# A Minibinder for an Actinomycete Acyl Carrier Protein

The target was an acyl carrier protein from Actinomycetes.

Target sequence: MTIETPTGDSFVDQVSFTIDDLRNLLRDAVGVEDGVDLDGRIEDVPFGDLGYDSLALIEMASHLKRTSGIVIPDDAAAELSSPRAAVEIINAHLADRDRSE

Starting binder sequence: SEIREYAEELLDLYDRMPDDDTERALEILEDFFEEFRRAIKRSLKRRDRRRFRRYRRAARYLKDSDLSEETKRKYVDEIFRVAYERMLAIAAAQ

Here is the predicted structure of the unmutated complex.
Amino acid sequence: MTIETPTGDSFVDQVSFTIDDLRNLLRDAVGVEDGVDLDGRIEDVPFGDLGYDSLALIEMASHLKRTSGIVIPDDAAAELSSPRAAVEIINAHLADRDRSE
Amino acid sequence: SEIREYAEELLDLYDRMPDDDTERALEILEDFFEEFRRAIKRSLKRRDRRRFRRYRRAARYLKDSDLSEETKRKYVDEIFRVAYERMLAIAAAQ
């Protein structure tokens, strides 16, 4: 049995969204600040300490909507404190999308 | 300095932006940052060029988004404030 690997520029068909998917999303949508290692242990580091302010997170949400159709609601955006929180919110929306289809 | 002149232009644009049309306000910000990029980019450190590009992209995204007018307005104010303060800081360092 061959397991299909999702492409790096679309999350539409994924069963789950991973921390590595978030790394790629941040690189593609916003870029990476000098001195920040996104390949490290980032899950519980506040986005601000990784160089991502609220405007950067808005740009990330925009990119995600354009490339994958995943929408982070306004009230959920206030809860984007860390990469772990973002991954959890995105996975919740993937689960909701599957039920609505 | 040239950067200080752009900061004063941004302040003037912000003071004249429509109160009731956040999409127009965001369009004004996007256009300003594109002009600023073209005029100033060689004068800026790479980190500052990246910051101003990010402000322009945020304005574009917010303009096209389904976010409420109130939420869009809060981001118009935030983009102005962070950009204005950044420009003044760069000018002071020159």

Every structure and effect described here was computed by a predictive model rather than measured.

## Binder helices 3 and 4

Step 1 changed the binder's Arg46 to Asp, and its predicted hold on the target was neither tighter nor looser. Arg46, in helix 3, had made no steady contact with the target. The variant could not be placed with confidence, so the structure offered no account of the charge reversal. The starting design remained the incumbent, the best design so far.

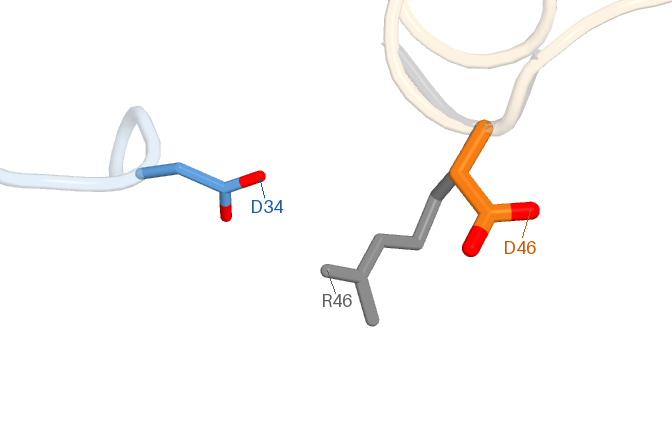
Arg46 to Asp near target Asp34, with the variant laid onto the earlier pose; close-ups show the old side chain in gray, the new one in orange and target residues in blue. Throughout, dashed lines are the polar contacts of just the one model drawn; the text counts only contacts that most of the models share.

In step 2, Leu62 to Val gave a predicted interface about as good as the incumbent's. Leu62, in helix 3, had rested against target Ile58, a contact the shorter valine did not maintain. Meanwhile binder Arg51 gained a salt bridge to target Glu33, which may have offset the loss. Leucine was retained.

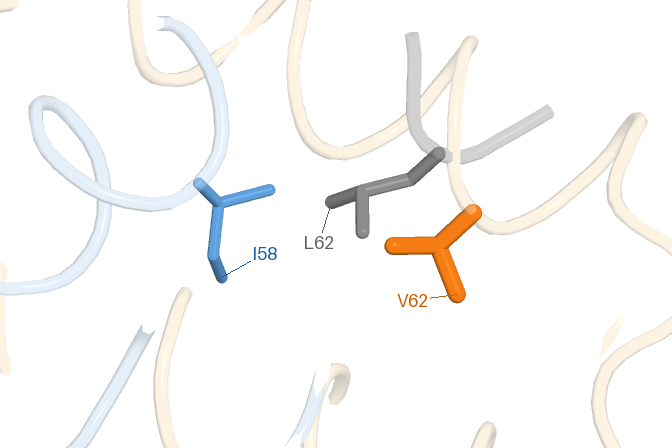
Leu62 to Val, shown with target Ile58.

Step 3 took Tyr75 to Leu, and the modelled affinity was lower than the incumbent's. From helix 4, the tyrosine had packed against target Ile58, whereas the leucine variant had no reliable pose. Leucine is hydrophobic but lacks the reach and flat face of an aromatic ring, which this site may have needed. Tyrosine stayed.

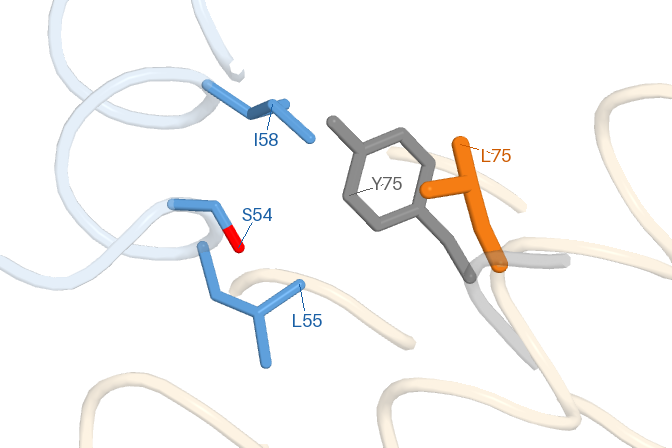
Tyr75 to Leu, shown with target Ser54, Leu55 and Ile58.

When the binder underwent Arg46 to Gln in step 4, the complex was expected to form as readily as before. Neither side chain engaged the target consistently. Together with step 1, this suggested that the charge at position 46 mattered little, and the incumbent stood.

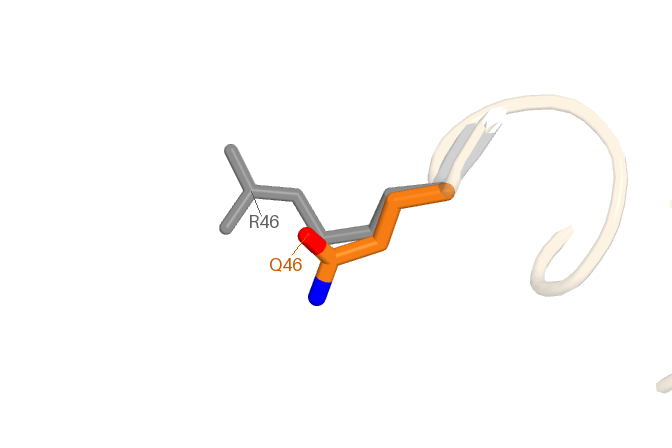
Arg46 to Gln, with the old binder laid onto the new pose and no target residue near enough to draw.

With Tyr61 to His in step 5, predicted binding held steady. This helix 3 tyrosine had covered target Ile58, Ala61 and Ser62, and the smaller, more polar histidine exchanged that packing for a hydrogen bond to target Asp74. Elsewhere, binder Arg47 and Arg51 met target Glu33, the latter through a salt bridge, and binder Tyr75 reached target Ala78. The gains apparently balanced the losses, and the substitution was not kept.

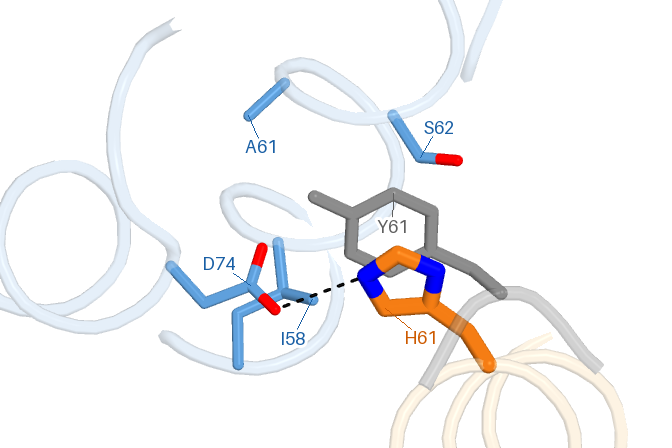
Tyr61 to His, shown with target Ile58, Ala61, Ser62 and Asp74.

## The binder loop and its flanking helices

In step 6, Arg57 to Tyr and Asp66 to Gln, placed together in the incumbent, shifted predicted binding favorably. Position 57, in helix 3, only grazed target Glu59 before and after. Asp66, in the loop between helices 3 and 4, had lacked a steady partner, while glutamine brushed target Asp74. Removing a negative charge near that aspartate may have helped, but such light contacts did not explain the gain, and neither substitution was tested alone. Both entered the new incumbent.

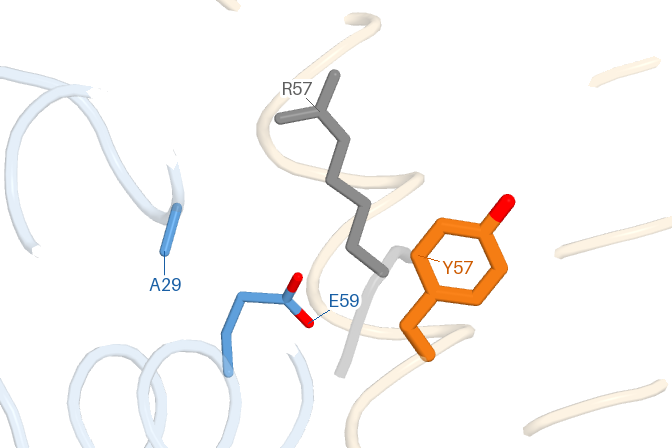
Arg57 to Tyr, shown with target Ala29 and Glu59.

Step 7 combined Tyr61 to His with Tyr75 to Thr, and the predicted grip on the target was far looser. In the incumbent, Tyr61 lay across target Ile58, Ala61 and Ser62, while Tyr75 met target Ser54 and Ile58. The variant yielded no dependable pose. Steps 3 and 5 cast more suspicion on position 75, although the histidine had been tolerated in an earlier background, and losing both tyrosines around target Ile58 may have compounded the damage. The pair was discarded.

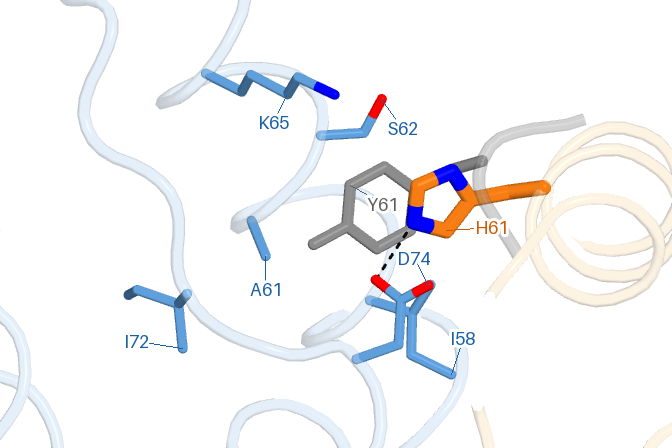
Tyr61 to His, shown with target Ile58, Ala61, Ser62, Lys65, Ile72 and Asp74.

For Leu67 to Phe in step 8, the computed interface was likely better than the incumbent's. Leucine at this loop position had packed only against target Asp74. Phenylalanine kept that contact, reached target Ile58 and formed a backbone hydrogen bond to Asp74, while binder Tyr61 extended its packing to target Lys65. The larger ring plausibly covered more hydrophobic surface and settled the loop against the target. Phe67 was carried forward.

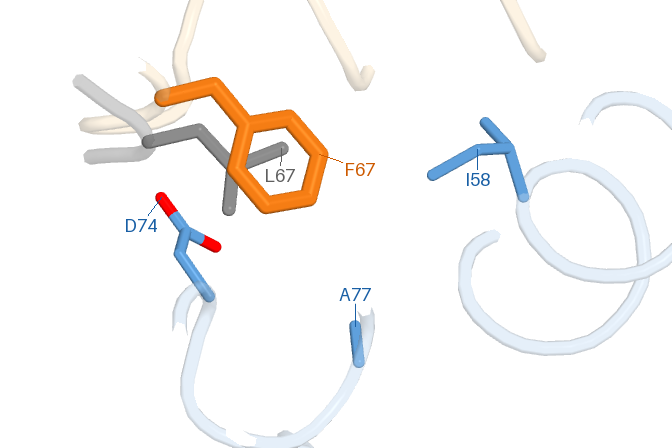
Leu67 to Phe, shown with target Ile58, Asp74 and Ala77.

Step 9, Tyr75 to Val, lowered the predicted affinity. The tyrosine had by then spanned target Ser54, Leu55 and Ile58, but valine made only glancing contact with the last two. Binder Tyr61 also lost its packing on Ile58, and a new hydrogen bond from binder Arg54 to the backbone of target Ala29 did not compensate. Like leucine and threonine, valine was probably too small to replace the ring. The incumbent was unchanged.

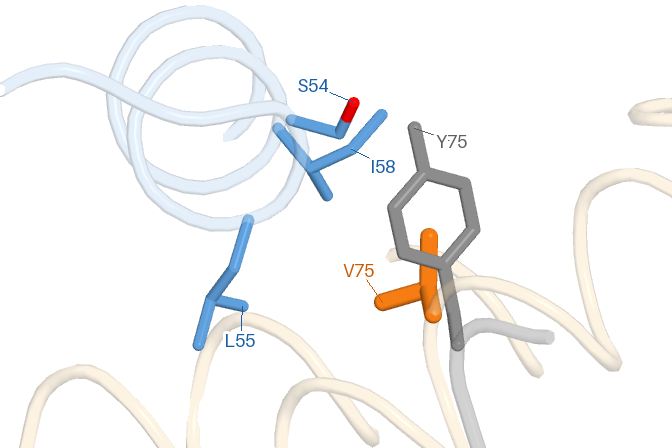
Tyr75 to Val, shown with target Ser54, Leu55 and Ile58.

After Tyr55 to Ile and Tyr61 to Leu in step 10, the complex was expected to form less readily. In helix 3, Tyr55 had packed against target Leu55, which isoleucine scarcely reached. Leu61 met target Glu59 and Ser62, giving up the tyrosine's contacts with Ile58, Ala61 and Lys65. Binder Tyr57 lost its packing on target Arg66, and binder Gln66 and Phe67 lost their backbone hydrogen bonds to target Asp74.

A new salt bridge between binder Arg47 and target Asp34 did not rescue the variant. The smaller side chains seemed to unsettle much of the interface, though neither could be blamed individually, and both were dropped.

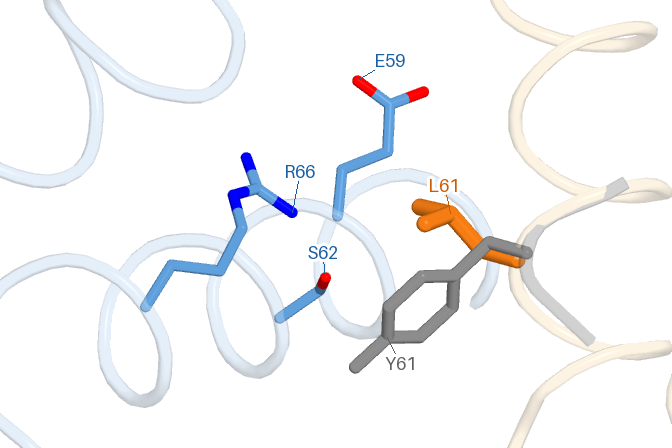
Tyr61 to Leu, shown with target Glu59, Ser62 and Arg66 and with the old binder laid onto the new pose.

## Binder helix 3 and the first two helices

With Arg54 to Ser in step 11, predicted binding improved. This helix 3 arginine had packed against target Val30 and Glu59, with a hydrogen bond to the Val30 backbone and a salt bridge to Glu59. Serine instead formed hydrogen bonds to Glu59 and to the backbone of target Ala29. Binder Tyr55 gained packing on target Glu59 and binder Val82 on target Leu55, although binder Arg53 came near the like charge of target Arg66.

The short side chain may have let the helix seat more snugly, outweighing the lost salt bridge. Ser54 joined the incumbent.

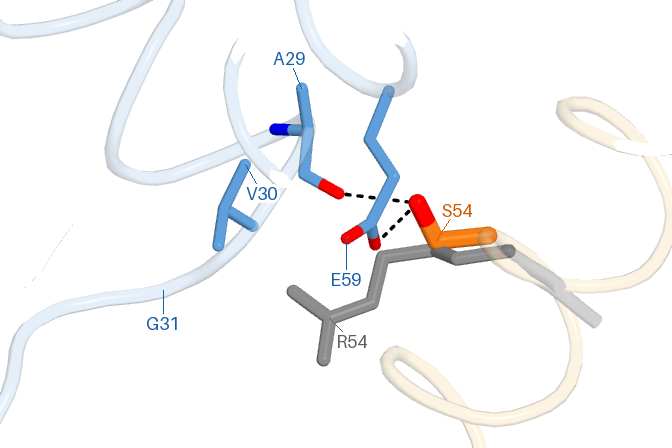
Arg54 to Ser, shown with target Ala29, Val30, Gly31 and Glu59.

In step 12, Glu9 to Arg and Ile28 to Met together left modelled binding about where it was. These positions, in helices 1 and 2 respectively, had no lasting contact with the target in either form. Neither substitution was adopted.

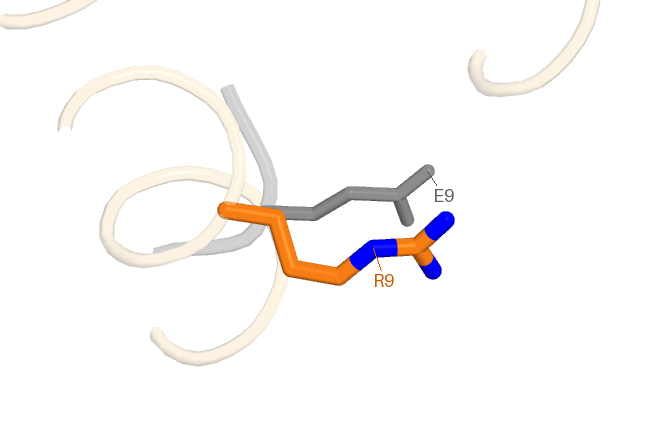
Glu9 to Arg, with no target residue near enough to draw.

Step 13 changed Tyr55 to Trp, and the predicted hold became tighter. The tyrosine had been lying against target Glu59, and tryptophan preserved that packing while adding a hydrogen bond to the same residue. An indole offers both a broad face and an NH donor, a combination that probably suited the glutamate. The variant became the incumbent.

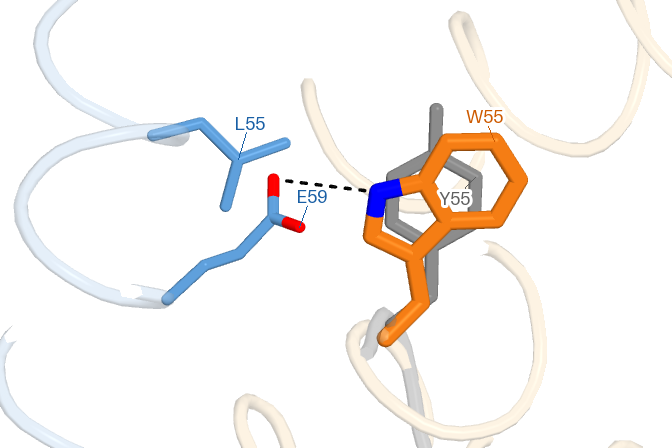
Tyr55 to Trp, shown with target Leu55 and Glu59.

## Binder helices 1 and 4

For Asp12 to Ala with Thr71 to Lys in step 14, the computed interface was about equal to the incumbent's. Position 12, in helix 1, had no steady target partner before or after. Thr71, in helix 4, also had none, and the longer lysine only skimmed target Ala78. The pair was set aside.

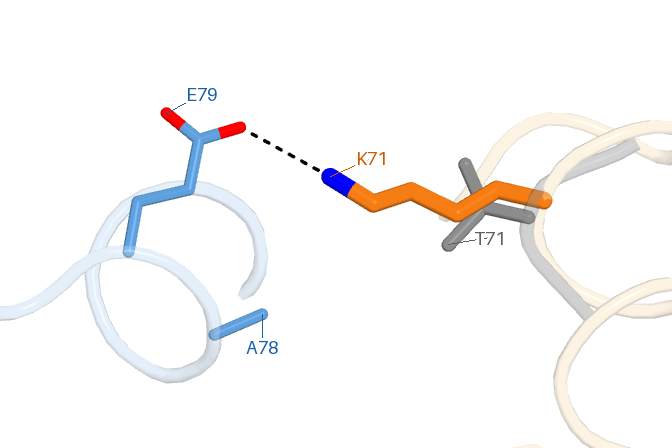
Thr71 to Lys, shown with target Ala78 and Glu79.

In step 15, the Glu85 to Ala variant seemed to match the incumbent in predicted affinity. Neither residue at this helix 4 position made sustained contact, so removing the negative charge apparently gained nothing. Glutamate remained.

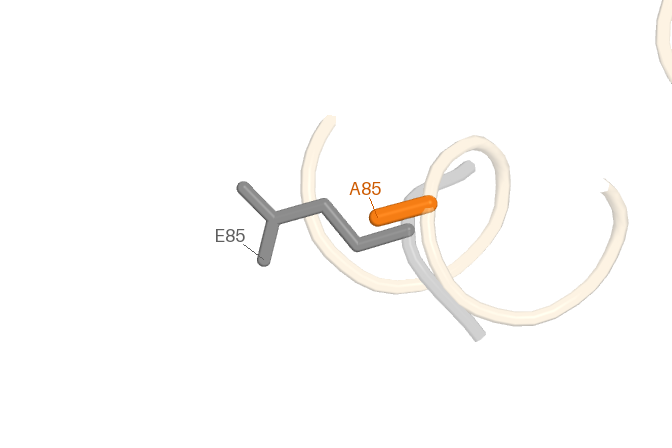
Glu85 to Ala, with no target residue near enough to draw.

When Thr71 to Lys was made alone in step 16, the complex was expected to form as readily as the incumbent's. Lysine again merely brushed target Ala78, where threonine had made no regular contact. This result suggested that step 14 had not concealed two opposing effects. Threonine was retained.

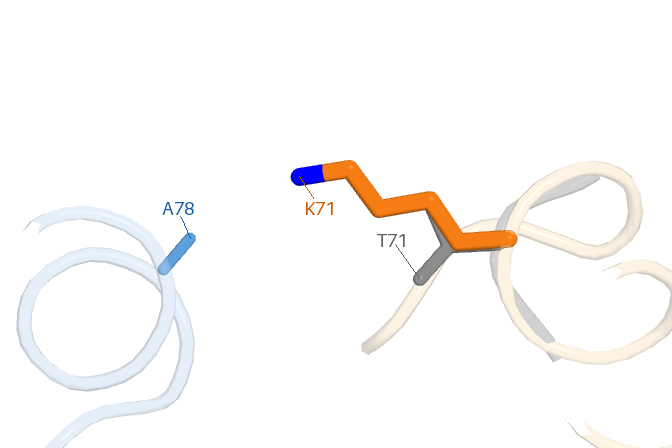
Thr71 to Lys, shown with target Ala78.

## The assembled interface

The best design was the incumbent from step 13, carrying Arg54 to Ser, Tyr55 to Trp, Arg57 to Tyr, Asp66 to Gln and Leu67 to Phe. Its interface was modelled with confidence, and it was predicted to bind far better than the starting design.

Final binder sequence: SEIREYAEELLDLYDRMPDDDTERALEILEDFFEEFRRAIKRSLKRRDRRRFRSWRYAARYLKDSQFSEETKRKYVDEIFRVAYERMLAIAAAQ

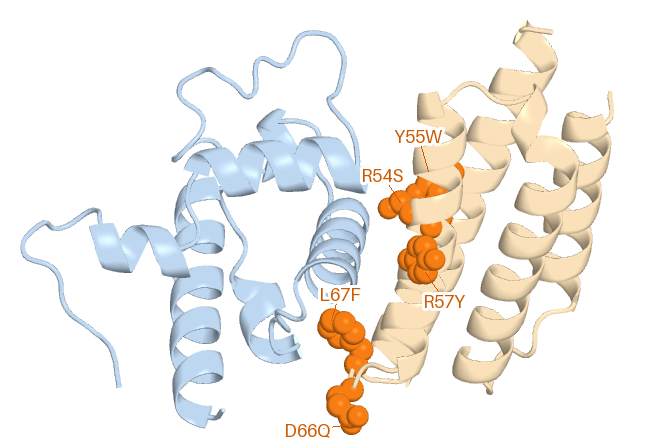
The whole final complex, with the target in pale blue, the binder in pale orange and side chains that differ from the start as orange spheres.

The predictions favored broad aromatic cover over target Leu55 and Ile58. Binder Tyr61, Leu62, Phe67 and Tyr75 converged on Ile58, while binder Tyr75, Glu78, Ile79 and Val82 packed against Leu55, with Glu78 close to the like charge of target Asp53. Around this core, the models preferred a small hydrogen-bonding serine at binder position 54 and a tryptophan donor at 55, both meeting target Glu59. Binder Tyr57 and Gln66 were favored as a pair. Tyr57 lay against target Arg66 and made a backbone hydrogen bond to target Ser62, while Gln66 and Phe67 tied the loop to target Asp74 through backbone hydrogen bonds.

The predictions argued against smaller, nonaromatic side chains at binder position 75, and against replacing the rings at 55 and 61 together with aliphatic ones. His61 and Val62 were each tolerated in the starting design without benefit, and changes at positions with little target contact, such as 46, 71 and 85, offered no predicted gain. The models rewarded aromatic packing on the target's hydrophobic patch, edged by hydrogen bonds, more than additional salt bridges.